The target is a bacterial phosphomevalonate dehydratase small subunit-like domain-containing protein.

Target sequence: MRGGSDSMSSNNKKNITIGRGLVAGIAEGEALVSRESLVWSHGVDPTTGKIDDVRVSICGECVKDKILIYPIGKGSTSGATWMLEAVRCGNGPKAIINNETELIIVAGAVLSQKLYGKNIPVIDRTDKDLTEEIKTGDIVRVDGVKGIVEVVKRV

Starting binder sequence: MKKSDKEVSGTFLDALEERLSKSDDPKQKKLLKVLKYFRKKYEAGDEISREYFIIILLAYLTEDDPQYEALIKMASENKDFKKFYNAFKSKLNQ

This is the structural model for those sequences.
């Protein structure tokens, strides 16, 4: 039997990515995408939300209210407290998507909700490399319960 | 002015301890004492910051919140977490 994939089904697969939901929540916003690893400690200024690690191509961009997409952190155990300080200052991201999320970042997102009431859904191990499939400025919806990432609008 | 690791972690630890100090729950009072113990070791340079944050994570996981099931599974697959979890639970039960 021919069929099974039509243009509507194919378009849904292009815009829908499945991953592992690590922190529950729903968020929608503008993507900020790095193909390089990011570090929160000494890499994001918590008082401004700006990336100040000169080694990354998105240095100078602000993480506040972004769907932050990057492959993996750099193994810093201080990353949770630096992310939490950014949240306390009002500069936290809206969601985080990784190829692989460090446990310390998941802990930071959990504590962000418990201490500051800021829900930051987290998804990793996506079935596509979203650092290549999503561009900075795309509007992205994140469902951390179902592990679903949807591109709502492309730039 | 860039903040230091100690300033950033101090702000977080102060907030956590303040929240716990306001609780009448005996379980959270006990948790506060254990966190102060490990904070003292961390600030003296005895422990790496990863161990301390895993201990804080354990404090929240002991609240039996089902929304963190994926985190618990992820953490249980980390061999260092199991070691630090056992140390934390041992101190919590003293």
């Amino acid at each position: 039997m021919r069929g099974g994939s039509d243009s509507m089904s194919s378009n849904n697969k292009k815009n829908i990515t499945i991953g592992r939901g690590l922190v529950a929540g729903i968020a929608e916003g503008e993507a900020l995408v790095s193909r390089e690893s990011l570090v929160w400690s000494h890499g994001v200024d918590p008082t401004t939300g700006k990336i100040d690690d000169v080694r990354v191509s998105i240095c100078g961009e602000c993480v506040k209210d972004k769907i932050l997409i990057y492959p993996i952190g750099k193994g810093s155990t201080s990353g949770a407290t630096w992310m939490l300080e950014a949240v306390r200052c009002g500069n936290g991201p809206k969601a985080i998507i990784n190829n692989e999320t460090e446990l310390i970042i998941v802990a930071g997102a959990v504590l962000s909700q418990k201490l500051y009431g800021k829900n930051i859904p987290v998804i990793d191990r996506t079935d596509k490399d979203l650092t290549e499939e999503i561009k900075t400025g795309d509007i992205v919806r994140v469902d951390g319960v179902k592990g679903i990432v949807e591109v709502v609008k492309r730039v | 002015m860039k903040k230091s690791d100690k300033e950033v972690s101090g702000t977080f630890l102060d907030a956590l301890e303040e929240r716990l100090s306001k609780s009448d729950d005996p379980k959270q009072k006990k948790l506060l004492k254990v966190l102060k113990y490990f904070r003292k070791k961390y600030e003296a340079g005895d422990e790496i910051s990863r161990e301390y944050f895993i201990i804080i994570l354990l404090a929240y996981l002991t609240e039996d919140d089902p929304q963190y099931e994926a985190l618990i599974k992820m953490a249980s697959e980390n061999k260092d977490f199991k070691k630090f979890y056992n140390a934390f639970k041992s101190k919590l039960n003293q």

All structures and binding effects here are computed predictions, not laboratory measurements.

The first design makes the substitution K2R in the binder's N-terminal loop, where K2 has no steady contact with the target. It would seem that K2R leaves predicted affinity where it was. R2 forms a salt bridge with target D52, but an ion pair on a flexible end may be worth little. The starting binder remains the template, the best design so far and the one on which the next is built.

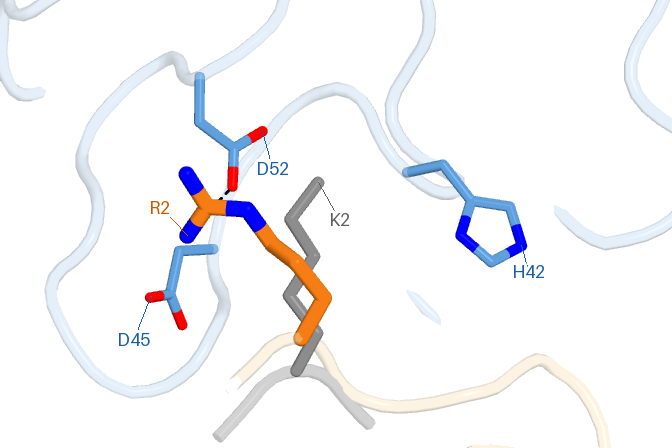
K2R near target H42, D45 and D52, with the old side chain gray, the new one orange and target residues blue. Throughout, dashed lines are the polar contacts of just the one model drawn; some don't hold up in repeat predictions, and the text doesn't count them.

K3A/S9G shortens loop residue K3, which grazes target H42, P46, T47 and W82, and S9 in helix 1, which grazes target T81. With this pair, the binder is expected to bind less tightly. A3 only brushes target H42 and W82, and G9 has no steady partner. Glycine may destabilize the helix, though either substitution could be responsible.

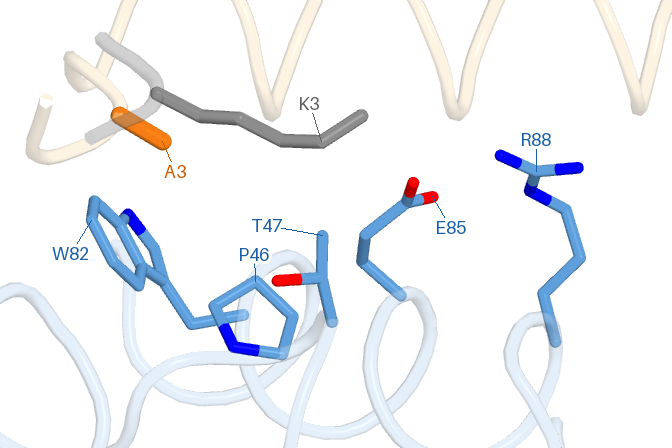
K3A beside target P46, T47, W82 and E85.

M74E/A75L alters helix 4, where M74 makes no lasting contact and A75 rests on target L103. My read of the prediction is a large gain in affinity. E74 now meets target L103, L75 covers target L103 and I104, and binder I54 picks up target A80. Leucine plausibly fills this hydrophobic patch better than alanine, but neither substitution is tested alone. Both enter the template.

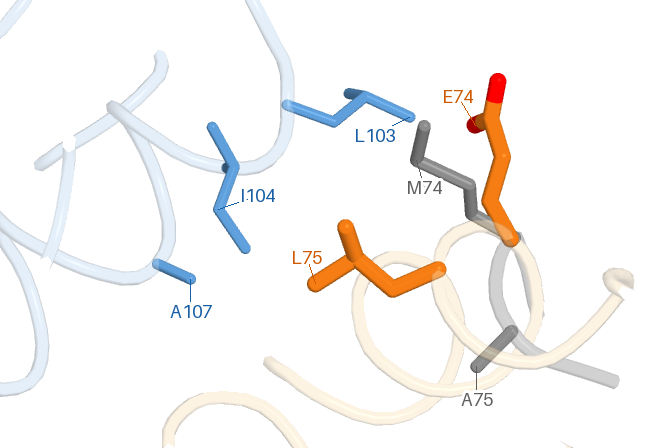
M74E/A75L near target L103, I104 and A107, with the old binder laid onto the new pose.

R19D/L61F comes next. In helix 1, R19 lies against target L115 and hydrogen-bonds to its backbone; in helix 3, L61 touches target K114 and L115. Owing to these substitutions, the modelled complex weakens. F61 adds target L111, but binder L58 loses that contact and D19 has no steady partner. A short, charged aspartate probably covers the target's L115 poorly, though the phenylalanine may share the blame.

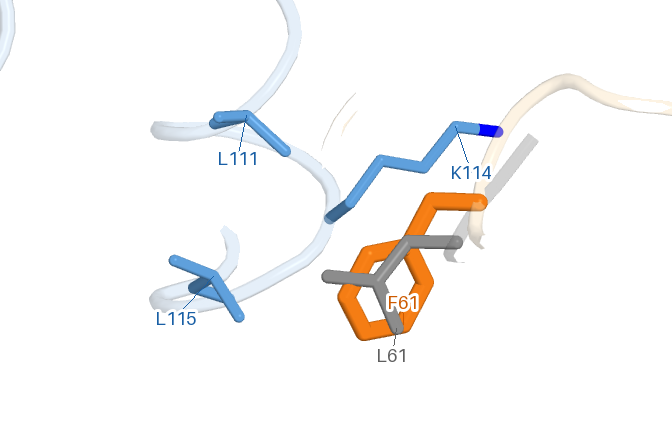
L61F beside target L111, K114 and L115.

S4M/R50Q replaces loop residue S4, which skims target H42 and W82, and R50 in helix 3, which skims target S78. Swapped into the template, the pair impairs predicted binding. M4 settles on target W82, while Q50 makes no steady contact. These contacts do not explain the loss, a reminder that added packing need not improve a design.

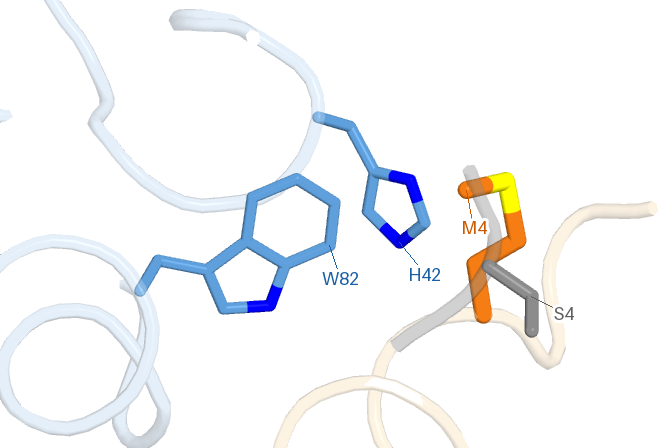
S4M near target H42 and W82.

K2Y/R50W introduces two aromatic residues. In the current template, K2 touches target D52 and hydrogen-bonds to the backbone of target H42 and D52, while R50 brushes target S78. Predicted affinity seems to stay about where it was. Y2 lets go of the target, whereas W50 lies against target S78 and T81, so a loss and a gain may cancel. The template is kept.

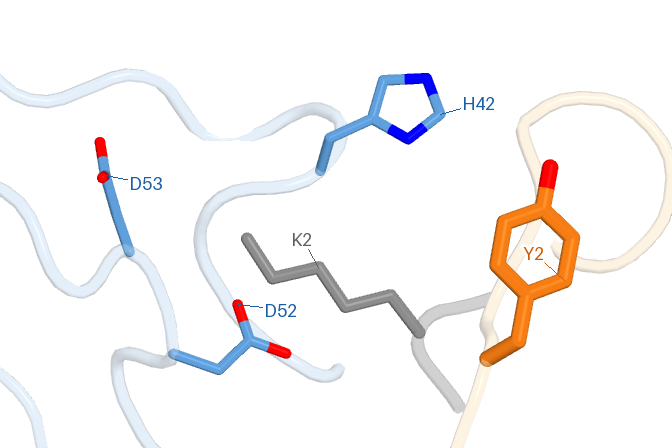
K2Y near target H42, D52 and D53.

F12K/L58M changes F12 in helix 1, which sits against target T81, L84 and L115, and L58 in helix 3, which meets target A107, V110 and L111. With these substitutions, the binder is expected to bind far less tightly. It can no longer be placed reliably on the target, so its new contacts are unknown. Putting a charge into the largely nonpolar site of F12 is a likely cause, although L58M is not ruled out.

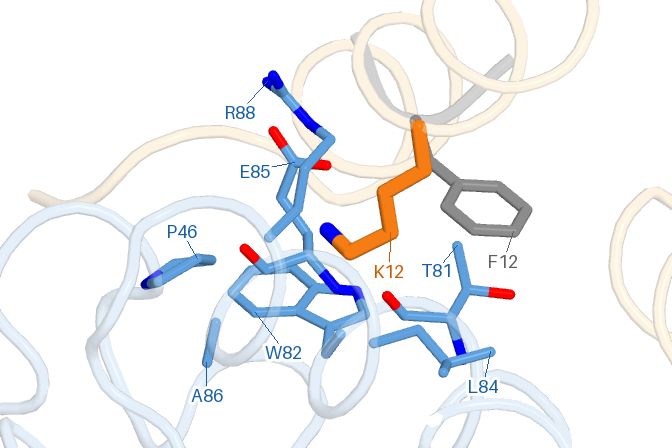
F12K laid onto the earlier design's pose, near target T81, W82, L84 and E85.

R19F stands alone, replacing the arginine that touches target L115 and bonds to its backbone. I read this prediction as a large gain in affinity. F19 lies against target K114 and L115, and the pose shifts: binder K3 gains a salt bridge with target E85, though near the like charge of target R88, and binder D5 loses its hydrogen bond to target S78. The ring probably suits the leucine and the lysine's hydrocarbon stem better than arginine does, and the shift may also contribute. R19F joins M74E/A75L in the template.

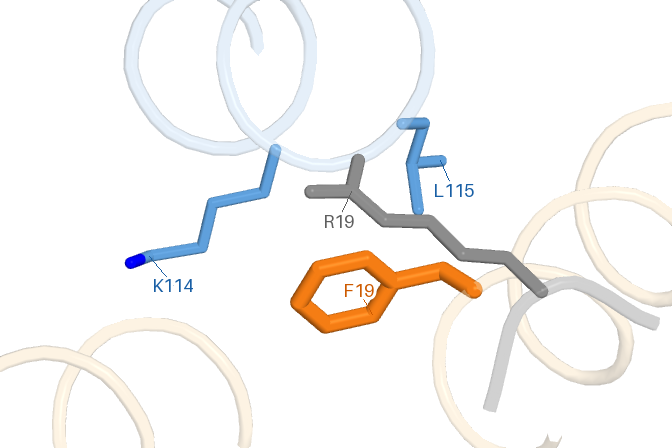
R19F beside target K114 and L115, with the old binder laid onto the new pose.

K3Y/L58V replaces K3, now touching target T47 and W82 and paired with target E85, and L58, which rests on target A107 and V110. After these substitutions, the modelled complex holds about as well as before. Y3 keeps the same neighbours, trading the salt bridge for a hydrogen bond, and V58 touches target A107, V110 and L111. Both seem able to do their predecessors' jobs, but neither is adopted.

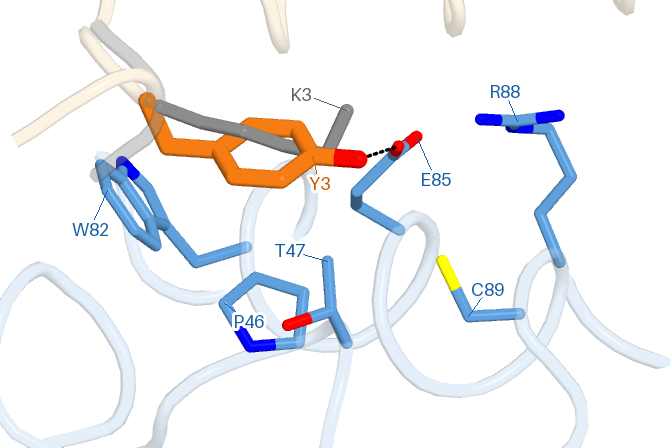
K3Y among target T47, W82, E85 and R88.

L71V shortens a helix 4 residue that leans on target L103. Placed in the template, it impairs computed binding. V71 touches target L103 and V106, but binder I55 loses target L103 and binder Q67 loses target A24, among other rearrangements. Valine's shorter reach and lower helix propensity may unsettle the surrounding packing.

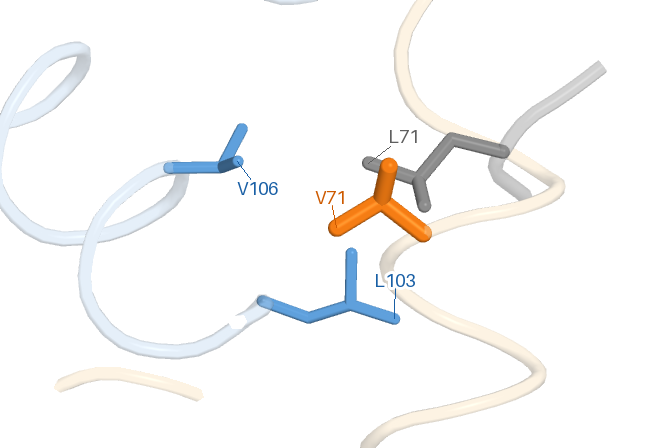
L71V beside target L103 and V106.

A15Q lengthens a helix 1 residue that sits against target L115 and Y116. It would seem that A15Q leaves predicted affinity lower. Q15 touches target R88 and Y116 but no longer L115. A small nonpolar side chain probably fits this spot better than a long polar one.

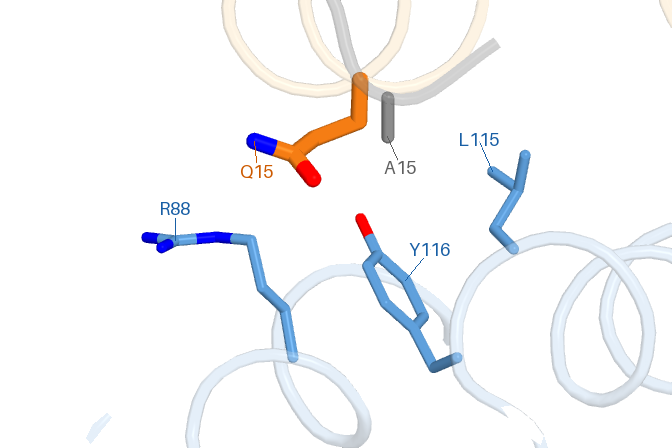
A15Q near target R88, L115 and Y116.

L61D puts an acid in helix 3, where L61 rests against target K114. With L61D, the binder is expected to bind far less tightly. D61 does form a salt bridge with that lysine, but binder I55 and Q67 lose target L103 and A24, respectively. The ion pair probably cannot repay the cost of stripping water from a carboxylate in nonpolar surroundings, and aspartate is also a poor helix former.

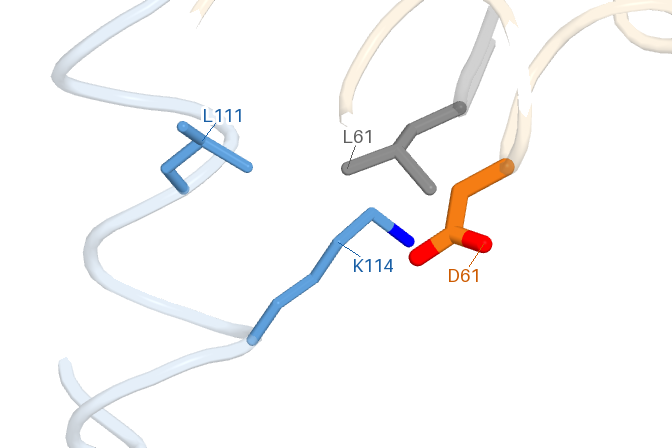
L61D beside target L111 and K114.

V8Q/Y68N changes V8 in helix 1, which contacts target T81, W82 and E85, and loop residue Y68, which covers target V23 and V110. My read of the prediction is a large loss in affinity. Q8 gives up target T81, N68 only grazes target V110, and binder K3 loses its packing against target T47, W82 and E85. Both substitutions replace hydrophobic surface with an amide, so either or both could account for the drop.

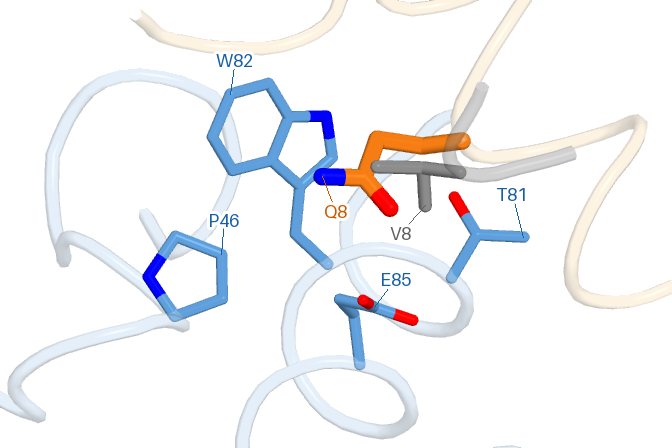
V8Q among target P46, T81, W82 and E85.

K3Y/I55F again replaces the lysine paired with target E85, this time alongside I55 of helix 3, which touches target L103 and I104. Following this change, the complex is predicted to stay about as stable as before. Y3 hydrogen-bonds to target E85 and reaches target P46, while F55 keeps both of the isoleucine's partners. Position 55 apparently accepts a larger hydrophobic residue without clear benefit, and the template stands.

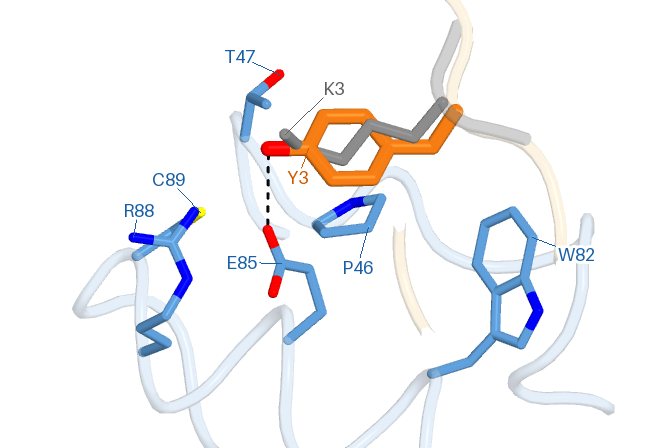
K3Y near target P46, T47, W82 and E85.

V8I/L71V enlarges the valine on target T81, W82 and E85 and trims the leucine on target L103. Swapped into the template, the pair greatly impairs predicted binding. I8 keeps the same partners, but V71 moves to target L22, and binder E74 comes close to the like charge of target E100. Since L71V is unfavorable alone, it is the likelier culprit, though the combination fares worse still.

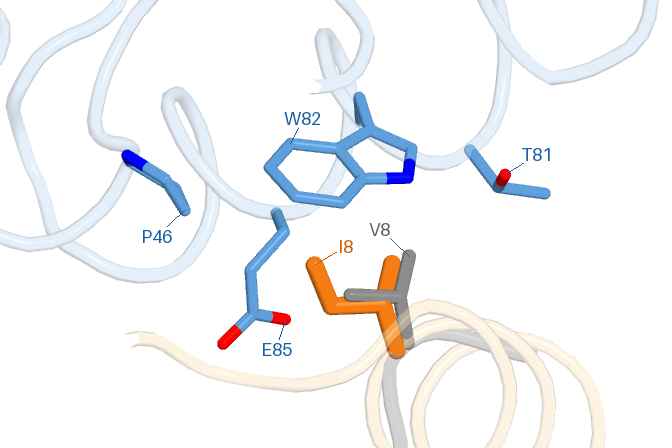
V8I among target P46, T81, W82 and E85.

K3Y/V8I changes two binder residues that both touch target W82 and E85. The pair appears to leave predicted affinity where it was. Y3 lies against target P46, T47, W82 and E85 without the salt bridge, and I8 retains the valine's contacts. Isoleucine thus looks tolerable here, which adds to the suspicion of L71V in the previous design. Neither substitution is carried forward.

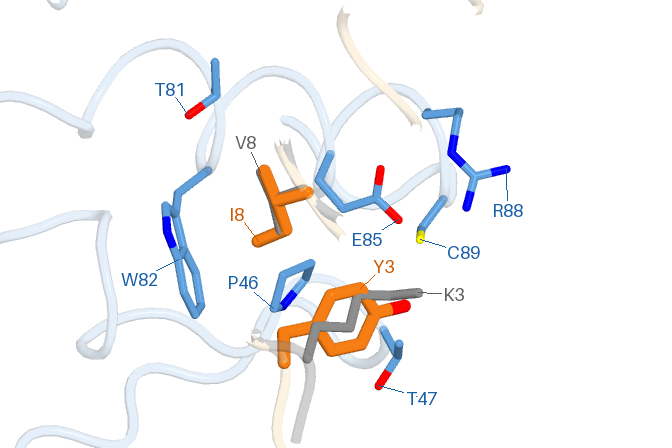
K3Y/V8I near target T47, T81, W82 and E85.

E51R reverses a charge in helix 3, where E51 sits against target T77. With E51R, the binder is expected to bind less tightly. R51 only brushes target T77 and I104, and binder I54 loses target A80 as other contacts rearrange. The longer side chain may fit poorly here; no lost salt bridge at this position points to charge itself.

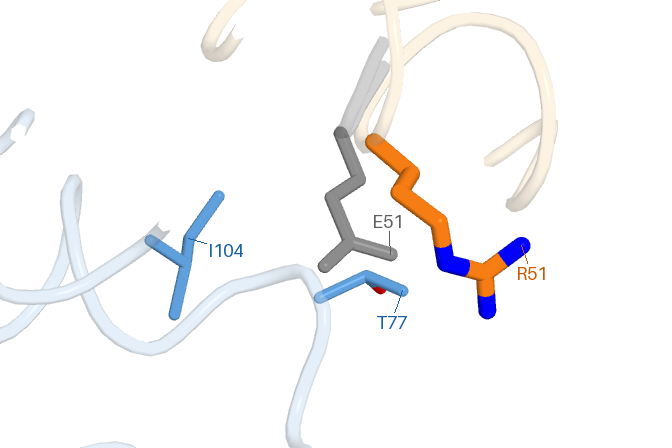
E51R near target T77 and I104.

E47L replaces a helix 3 glutamate in faint contact with target T77. My read of this prediction is a probable loss in affinity. L47 touches that threonine just as lightly, and binder F12 gains target L111, so the contacts offer no explanation.

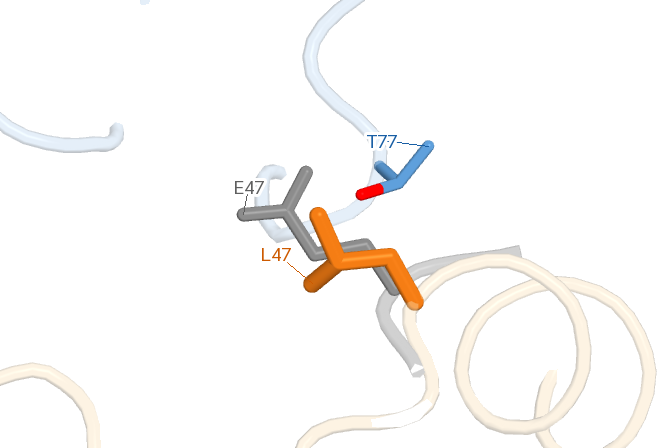
E47L beside target T77.

The best design overall carries R19F/M74E/A75L. It is predicted to bind far better than the starting binder, and its interface is modelled with confidence.

Final binder sequence: MKKSDKEVSGTFLDALEEFLSKSDDPKQKKLLKVLKYFRKKYEAGDEISREYFIIILLAYLTEDDPQYEALIKELSENKDFKKFYNAFKSKLNQ

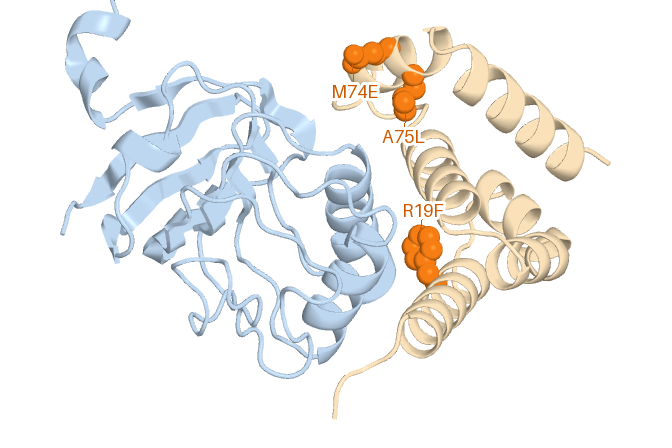
The final complex, with the target pale blue, the binder pale orange and the R19F, M74E and A75L side chains as orange spheres.

The predictions favor a binder that covers the target's helical stretch from L103 to Y116 with hydrophobic side chains. At one end, they favor phenylalanine at binder position 19 against target K114 and L115, a small alanine at 15 and leucine at 61. At the other, target L103 and I104 are served by binder L71, isoleucine or phenylalanine at 55, and L75, whose benefit is seen only together with E74. In between, leucine or valine at binder position 58 covers target A107 and V110.

Paired substitutions also suggest keeping binder F12 on target T81, L84 and L115, binder Y68 on target V23 and V110, and valine or isoleucine at binder position 8 on target W82. The binder's N-terminal loop is more permissive, accepting lysine or tyrosine at position 3 beside target E85.

The predictions disfavor charged or polar replacements at the binder's hydrophobic contacts, even when a salt bridge results, as with L61D. They also argue against shortening binder L71 to valine, and against E51R or E47L near target T77. Above all, they favor well-fitted nonpolar packing that leaves neighbouring contacts in place.